# Mutations in a nanobody against the flagellar protein FliT

The target was the flagellar protein FliT from Comamonadaceae: MFPSHSPQQAAIAAQLTAEIGAYERELEGLIERRWDPELYRSVSDRFDRMQMYAESLPGLSTSWTELLISRVELMHALWTASSPSRMGGKVRACYAQHRELLAEVRRKGRIFVPA

The starting nanobody, numbered sequentially rather than by an antibody scheme, was: EVQLLESGGGEVQPGGSLRLSCAASGFEFSDSFMSWYRQAPGKQREWVSVIGYDGATAYAESVKGRFTISRDNAKNTLYLQMSSLRAEDTAVYYCVRIHRYVSLGSARSKWYWGQGTLVTVKP

A model of the two together, with the target as the first chain:
């Protein structure tokens, strides 16, 4: 039996998984609560770290690209729904799609983490 | 029928510049996410850059500050301006359209690939 990845890749994948979890919690805060400049900055910084980790793991490139696209779509929907009472079905649809793509990246990242 | 035709590849010295173009047809270009991917000999395809229909861009860390993605919706053309080229940038570069379907599940996006254009950075 041969390991399919290095200890360094396993460490990176563990960090990616942790960052995705934190990112989801903060993003839910943005969806639930209105604009919060500190939360937006934290979410953005976290996503940048997730990108760096994902780029260091083989086989995540297409899933990451899809995640990037869904984030652009979600942020655009959030900006156009600036009123809390106008949080509509479009934001929820974009969020649901974004979460599905996060789950896919998380699943692919966990391939590198020992059971 | 979606067609993506890359051009502008060639040989260049280290530190040099090239501009890649991708002529697109068979779809509404102005509504699409467009991307560049590359594949070096013996390596997997890797993402280079993406541009959204509203102009938002993102880049792989290895090319940030050296490559610029852009689009001209009037000409249905995607561009990649490459500067400060290095030997490790040698690859076949692919124009990619990423189309998101309405339905969920396994058909979240459909990817359309061009045939590629070769960029060689000579030692």
């Amino acid at each position: 039996m041969f390991p399919s990845h290095s200890p360094q890749q396993a460490a990176i994948a563990a960090q990616l998984t942790a960052e995705i979890g934190a990112y989801e919690r903060e993003l839910e805060g943005l969806i639930e609560r209105r604009w919060d400049p500190e939360l937006y900055r934290s979410v953005s910084d976290r996503f940048d770290r997730m990108q760096m980790y994902a780029e260091s793991l083989p086989g995540l490139s297409t899933s990451w690209t899809e995640l990037l696209i869904s984030r652009v779509e979600l942020m655009h929907a959030l900006w156009t729904a600036s009123s809390p009472s106008r949080m509509g079905g479009k934001v929820r649809a974009c969020y649901a799609q974004h979460r599905e793509l996060l789950a896919e990246v998380r699943r692919k990242g966990r391939i590198f983490v020992p059971a | 029928e979606v067609q993506l035709l890359e051009s502008g590849g060639g040989e260049v010295q280290p530190g040099g510049s090239l501009r890649l173009s991708c002529a697109a047809s068979g779809f509404e270009f102005s509504d699409s996410f467009m991307s560049w991917y590359r594949q070096a000999p013996g390596k997997q395809r890797e993402w280079v850059s993406v541009i959204g229909y509203d102009g938002a861009t993102a880049y792989a860390e290895s090319v940030k500050g050296r490559f610029t993605i852009s689009r001209d919706n009037a000409k249905n053309t995607l561009y990649l301006q490459m500067s400060s080229l290095r030997a490790e940038d040698t690859a076949v570069y692919y124009c990619v359209r990423i189309h998101r379907y309405v339905s969920l599940g396994s058909a979240r996006s459909k990817w359309y690939w061009g045939q590629g254009t070769l960029v060689t950075v000579k030692p």

All structures and changes in binding described here were predicted by computation, and none was measured.

(1) Next to the starting design, which served as the baseline, the I98A variant was predicted to bind the target worse. I98, in the binder's CDR3, had rested against I69 on a helix of the target, whereas the alanine variant could not be placed reliably. Cutting the side chain back to a methyl group probably removed useful hydrophobic packing. The mutation was dropped.

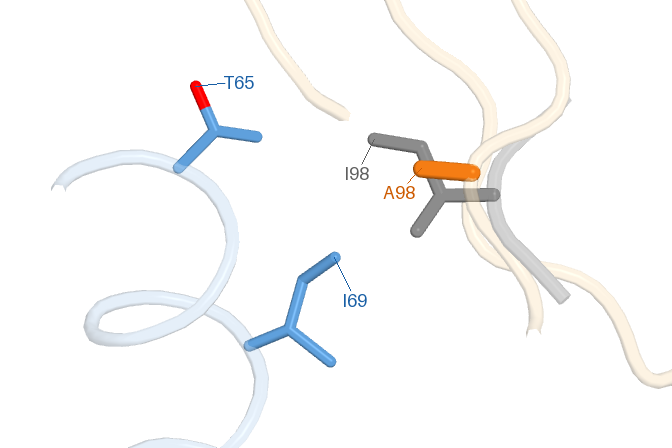
I98A laid onto the earlier design's pose near target T65 and I69, with the old side chain in gray, the new one in orange and target residues in blue. Only one of the repeated predictions is pictured each time, with dashes for its possible hydrogen bonds; the text follows the consensus of the predictions, so the two can differ.

(2) W111Y, compared with the baseline, was predicted to reduce affinity. This CDR3 tryptophan had lain across target T62, T65 and E66 and formed a hydrogen bond with E66. Tyrosine gave no dependable model of the complex. Although it is also aromatic and can donate a hydrogen bond, its smaller ring and differently placed donor may not have served both purposes at once. W111 stayed.

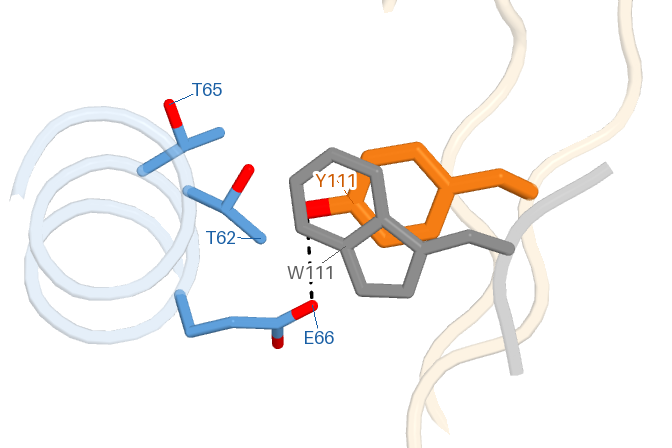
W111Y, shown with target T62, T65 and E66.

(3) The binder was altered by R108Q, also in CDR3, and its modelled grip on the target loosened. The arginine had formed a salt bridge with target E100, and with glutamine the binding position became uncertain. Glutamine is polar but neutral, so the loss of charge pairing was a plausible cause. The baseline kept its arginine.

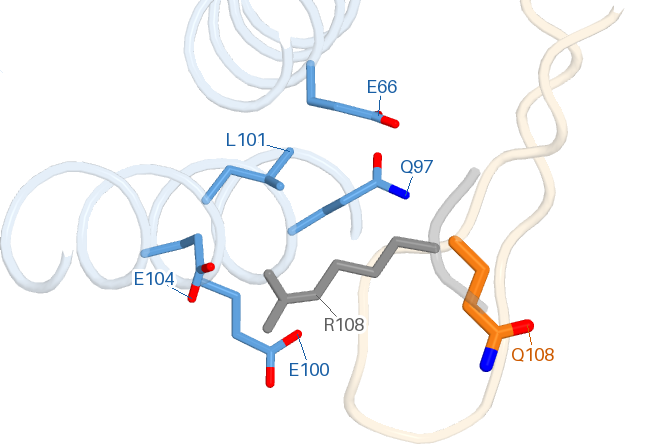
R108Q, shown with target E66, Q97, E100, L101 and E104.

(4) The sequence containing W111S was predicted to bind more loosely and was set aside. No convincing arrangement replaced the one in which the indole ring had covered target T62, T65 and E66. Serine has a hydroxyl for hydrogen bonding, but it was probably far too short to span this stretch of helix.

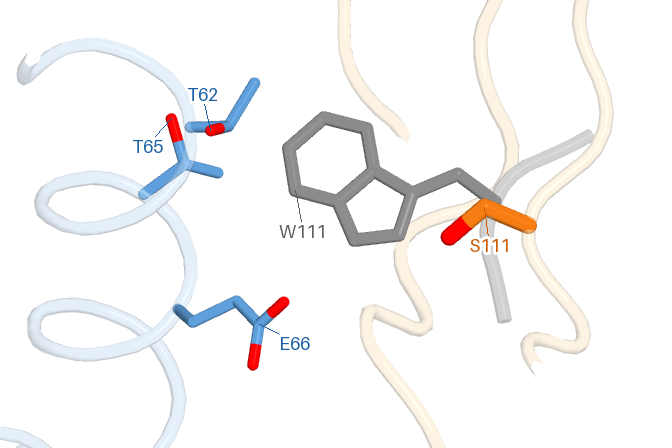
W111S laid onto the earlier design's pose, beside target T62, T65 and E66.

(5) With W111Q introduced, the computed affinity fell. Glutamine reaches farther than serine, and its amide could in principle replace the tryptophan's hydrogen bond to target E66, but the complex was too uncertain to show whether it did. A flexible polar chain seemed a poor substitute for a broad, rigid ring, and the baseline was unchanged.

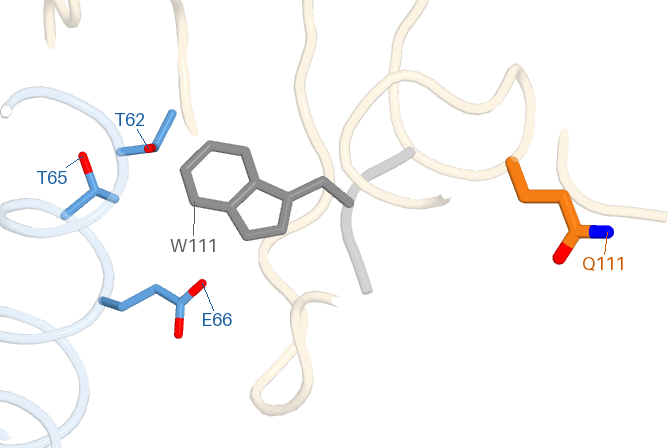
W111Q superimposed on the earlier design's pose, with target T62, T65 and E66.

(6) When F33L was introduced into the baseline, predicted binding declined. F33, in CDR1, had sat against a helical patch formed by target I69, V72 and E73, while the leucine variant had no well-defined placement. Leucine preserves hydrophobic character, which suggested that the size or flat shape of the ring mattered too. F33 was retained.

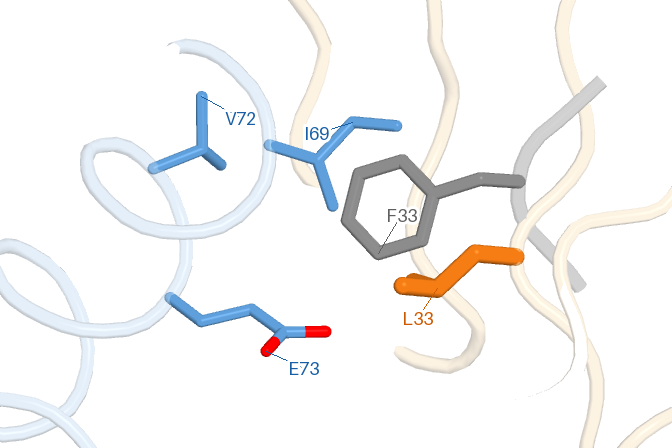
F33L, shown with target I69, V72 and E73.

(7) Next to the baseline, the W111N variant was expected to bind worse, and it was not kept. Its contacts could not be read with any confidence. Asparagine carries the same amide as glutamine on a shorter chain, so it probably also lacked the surface that tryptophan had presented to target T62, T65 and E66.

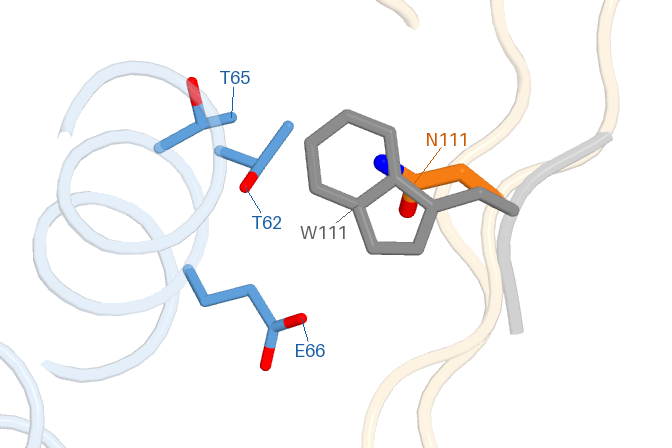
W111N laid onto the earlier design's pose, with target T62, T65 and E66.

(8) F33E was predicted to reduce affinity relative to the baseline and was discarded. The phenyl ring had met target I69, V72 and E73, but glutamate yielded no trustworthy complex. In the same place it would have put a negative charge beside hydrophobic side chains and another glutamate, a likely penalty on top of losing the ring.

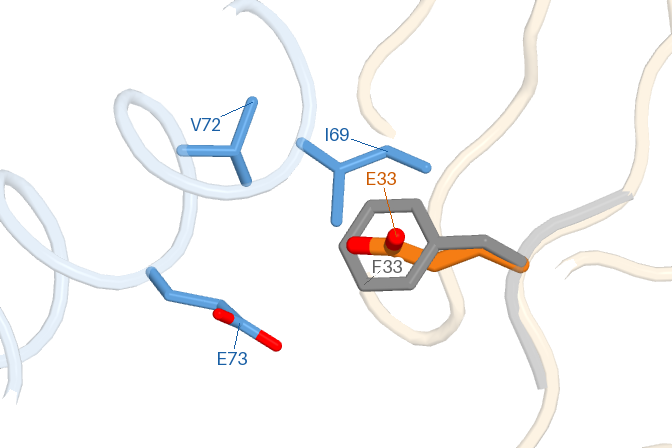
F33E superimposed on the earlier design's pose, beside target I69, V72 and E73.

(9) The binder was altered by Y59T in CDR2, and its predicted grip stayed about as it was. Y59 had formed a hydrogen bond to target Q51 through its backbone, and threonine did the same. A main-chain contact can survive a very different side chain, which probably explained the tolerance. With no clear gain, the baseline kept Y59.

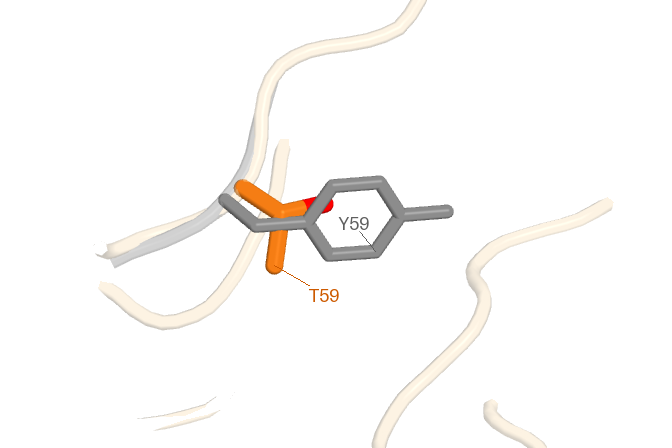
Y59T, with no target residue close enough to be drawn.

(10) The sequence containing I98G bound more loosely in the prediction and was not carried forward. Glycine left no side chain to take over the contact with target I69, and the binder's position was unresolved. Glycine also allows the backbone more freedom, so a more mobile CDR3 may have added to the cost.

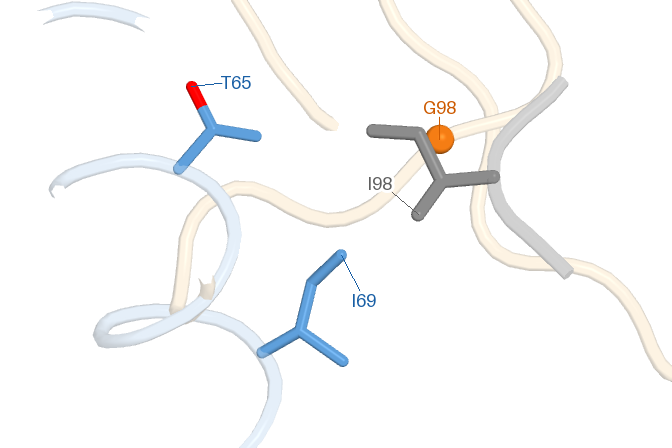
I98G laid onto the earlier design's pose, near target T65 and I69.

(11) With I98L introduced, the predicted affinity fell, so isoleucine stayed. No reliable structure showed whether leucine could still meet target I69. The two residues are isomers, but isoleucine branches at the beta carbon, next to the backbone, and leucine one carbon farther out. The position therefore appeared to be sensitive to shape as well as hydrophobic bulk.

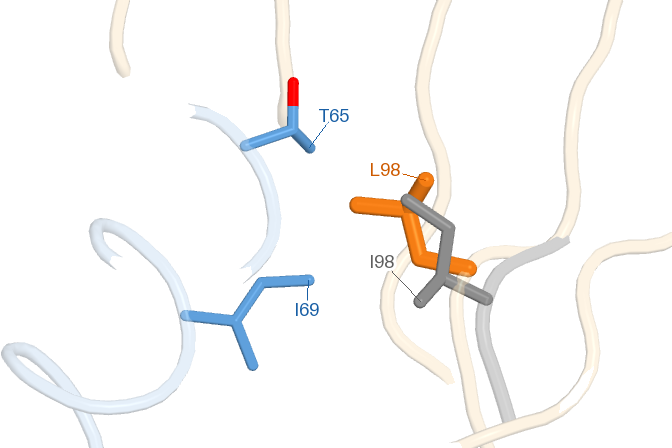
I98L superimposed on the earlier design's pose, with target T65 and I69.

(12) When Y59F was introduced into the baseline, computed binding held roughly steady. The backbone hydrogen bond to target Q51 persisted without the tyrosine hydroxyl. Elsewhere, binder W47 gained packing against target W64, while binder R100 lost its packing against target E73. The side chain at position 59 again seemed to matter little, and the mutation was not adopted.

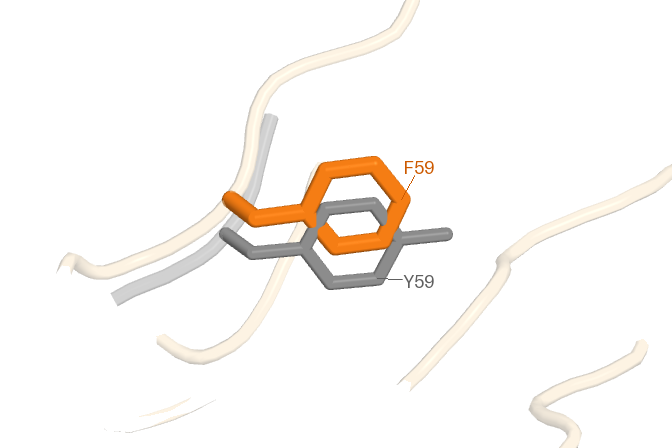
Y59F, with no target residue near enough to appear.

(13) Next to the baseline, the A58F variant was predicted to bind far better. In CDR2, alanine had reached only target L68, whereas phenylalanine lay against both L68 and V72. The binder's framework residue W47 also gained contact with target W64. L68 and V72 lie about one helical turn apart, and the ring probably covered hydrophobic surface that a methyl group had left open. This variant became the baseline.

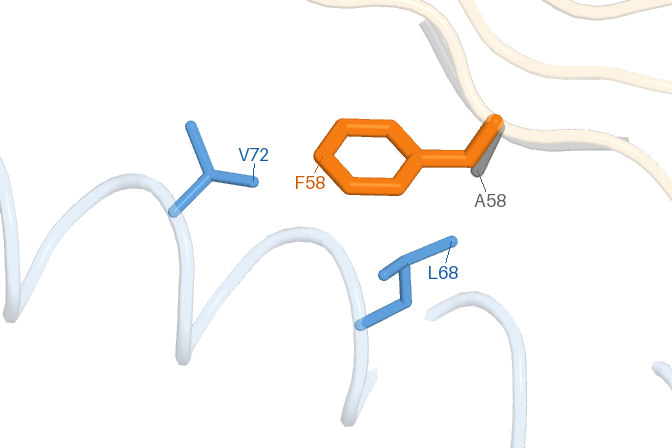
A58F, shown with target L68 and V72.

(14) L104G, compared with the new baseline, was predicted to enhance affinity. Neither leucine nor glycine at this CDR3 position made a lasting contact with the target. Nearby, binder A107 lost a backbone hydrogen bond to target E100 and its packing against target L101, so the contacts did not explain the gain. Glycine may have let the loop adopt a more comfortable shape. L104G was carried forward with A58F.

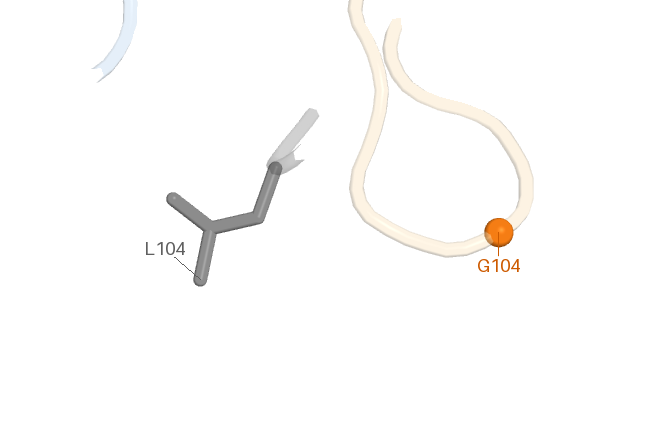
L104G, with the old binder laid onto the new pose and no target residue close enough to be drawn.

(15) The binder was altered by A107I in CDR3, and its modelled grip tightened. Alanine had touched target Q97, while isoleucine extended across A93, C94 and Q97 and added a backbone hydrogen bond to Q97. Binder E61 also gained packing against target E55. The larger hydrophobic side chain probably seated the loop more fully on this helical patch. A107I joined A58F and L104G in the baseline.

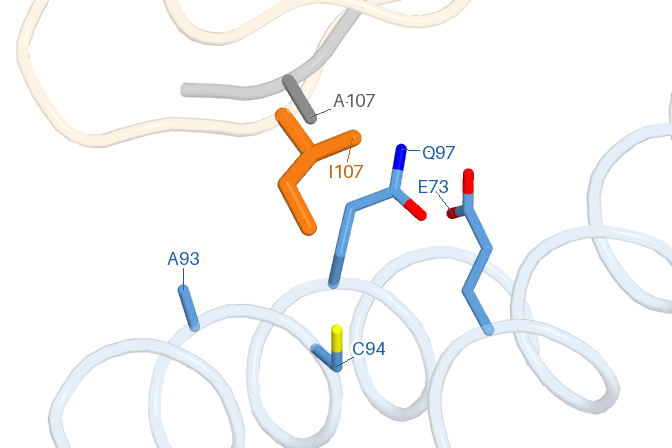
A107I, shown with target E73, A93, C94 and Q97.

(16) The sequence containing I98S was predicted to bind more loosely than this baseline and was rejected. Serine only grazed target I69, where isoleucine had packed against it. Binder Y37 also lost its packing against target T62, and binder I107 its backbone hydrogen bond to target Q97. A small polar residue seemed to fill the site poorly, with effects that spread to other contacts.

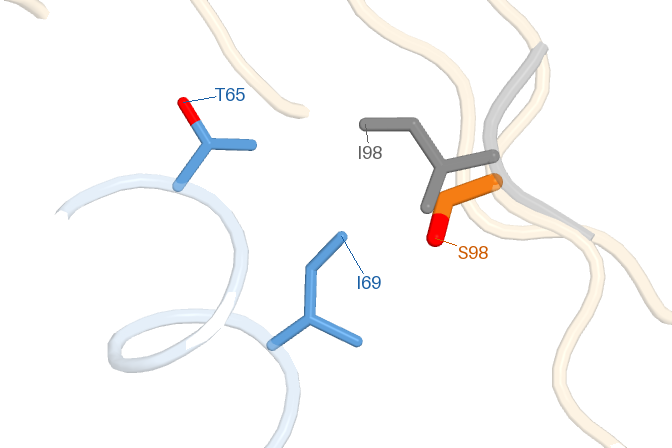
I98S, shown with target T65 and I69.

(17) With G52S introduced into CDR2, the computed affinity held about steady. Glycine had made no persistent contact with the target, and serine merely brushed target V72. There appeared to be room for a small side chain, but a hydroxyl has little to offer a valine. The baseline kept G52.

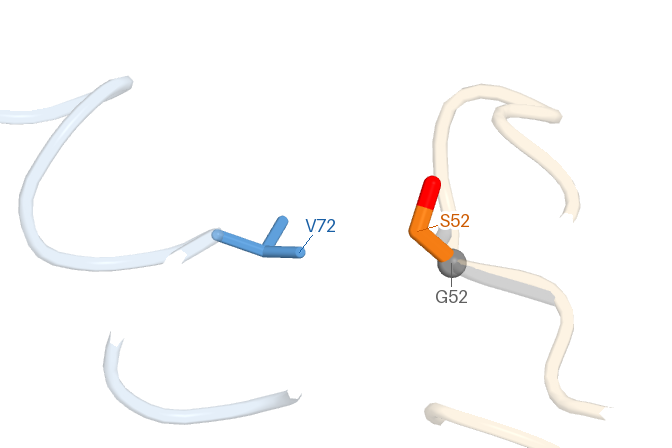
G52S, shown with target V72.

(18) When E28T was introduced into the baseline, predicted binding was essentially unchanged. This CDR1 position had no consistent contact with the target as either glutamate or threonine, which was probably why removing its negative charge made little difference. The mutation was not carried forward.

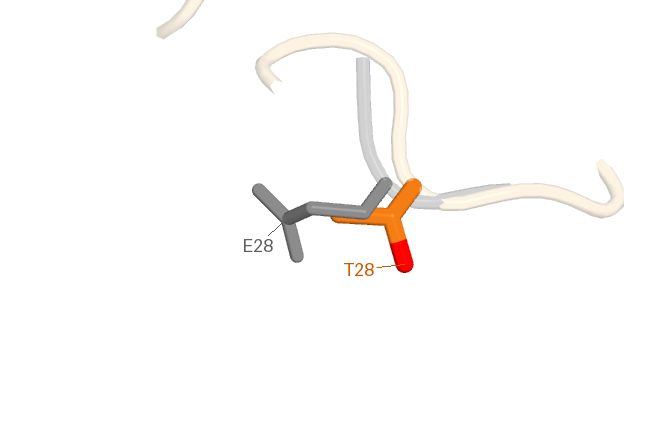
E28T, with no target residue near enough to be shown.

(19) Next to the baseline, the I98V variant was predicted to bind about equally well. Valine kept the packing against target I69, although target E66 lost its salt bridge with binder R100 and its hydrogen bond with binder S109. Unlike alanine, glycine, leucine and serine, valine shares isoleucine's beta branch, which suggested that hydrophobic bulk close to the backbone suited this site. I98 remained in the baseline.

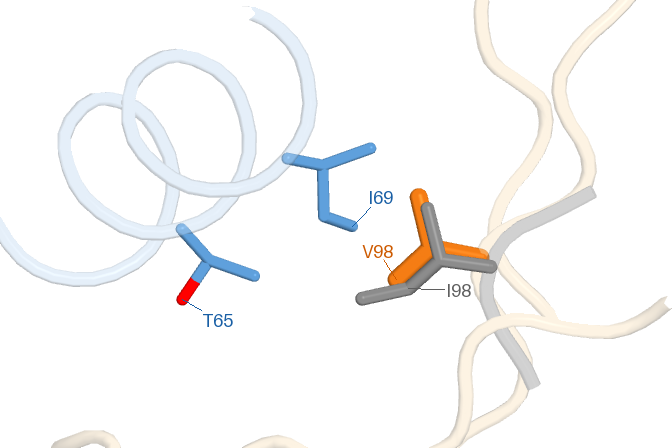
I98V, shown with target T65 and I69.

The best design overall combined A58F, L104G and A107I and was predicted to bind far better than the start: EVQLLESGGGEVQPGGSLRLSCAASGFEFSDSFMSWYRQAPGKQREWVSVIGYDGATFYAESVKGRFTISRDNAKNTLYLQMSSLRAEDTAVYYCVRIHRYVSGGSIRSKWYWGQGTLVTVKP

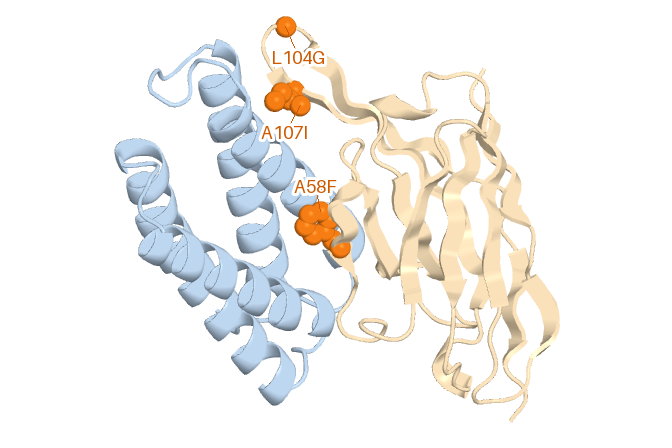
The whole final complex, with the target in pale blue, the binder in pale orange and the side chains that differ from the start as orange spheres.

Taken together, the predictions favored a binder that covered the target's helical surface around L68, I69 and V72 with well-fitted hydrophobic side chains. That meant phenylalanine at binder positions 33 and 58, and isoleucine or valine at 98. They also favored tryptophan at 111, against target T62, T65 and E66, and isoleucine at 107, against target A93, C94 and Q97. Glycine was preferred to leucine at binder position 104, for reasons the contacts left open.

Around these positions in the confidently modelled final complex, binder Y37 formed hydrogen bonds with target S61, T62 and T65, binder W47 lay against target Q51, W64 and L68, and binder R100 paired with the charges of target E66 and E73. None of these binder residues was mutated, so their importance was inferred from the structure alone. Binder positions 28, 52 and 59 tolerated the mutations tried without a clear predicted benefit.

The predictions argued against smaller residues at binder position 111, even tyrosine, against leucine or glutamate at 33, and against tiny or differently branched side chains at 98. They also favored arginine over glutamine at 108, although that was tested only in the starting design, and its salt bridge to target E100 was not among the final contacts.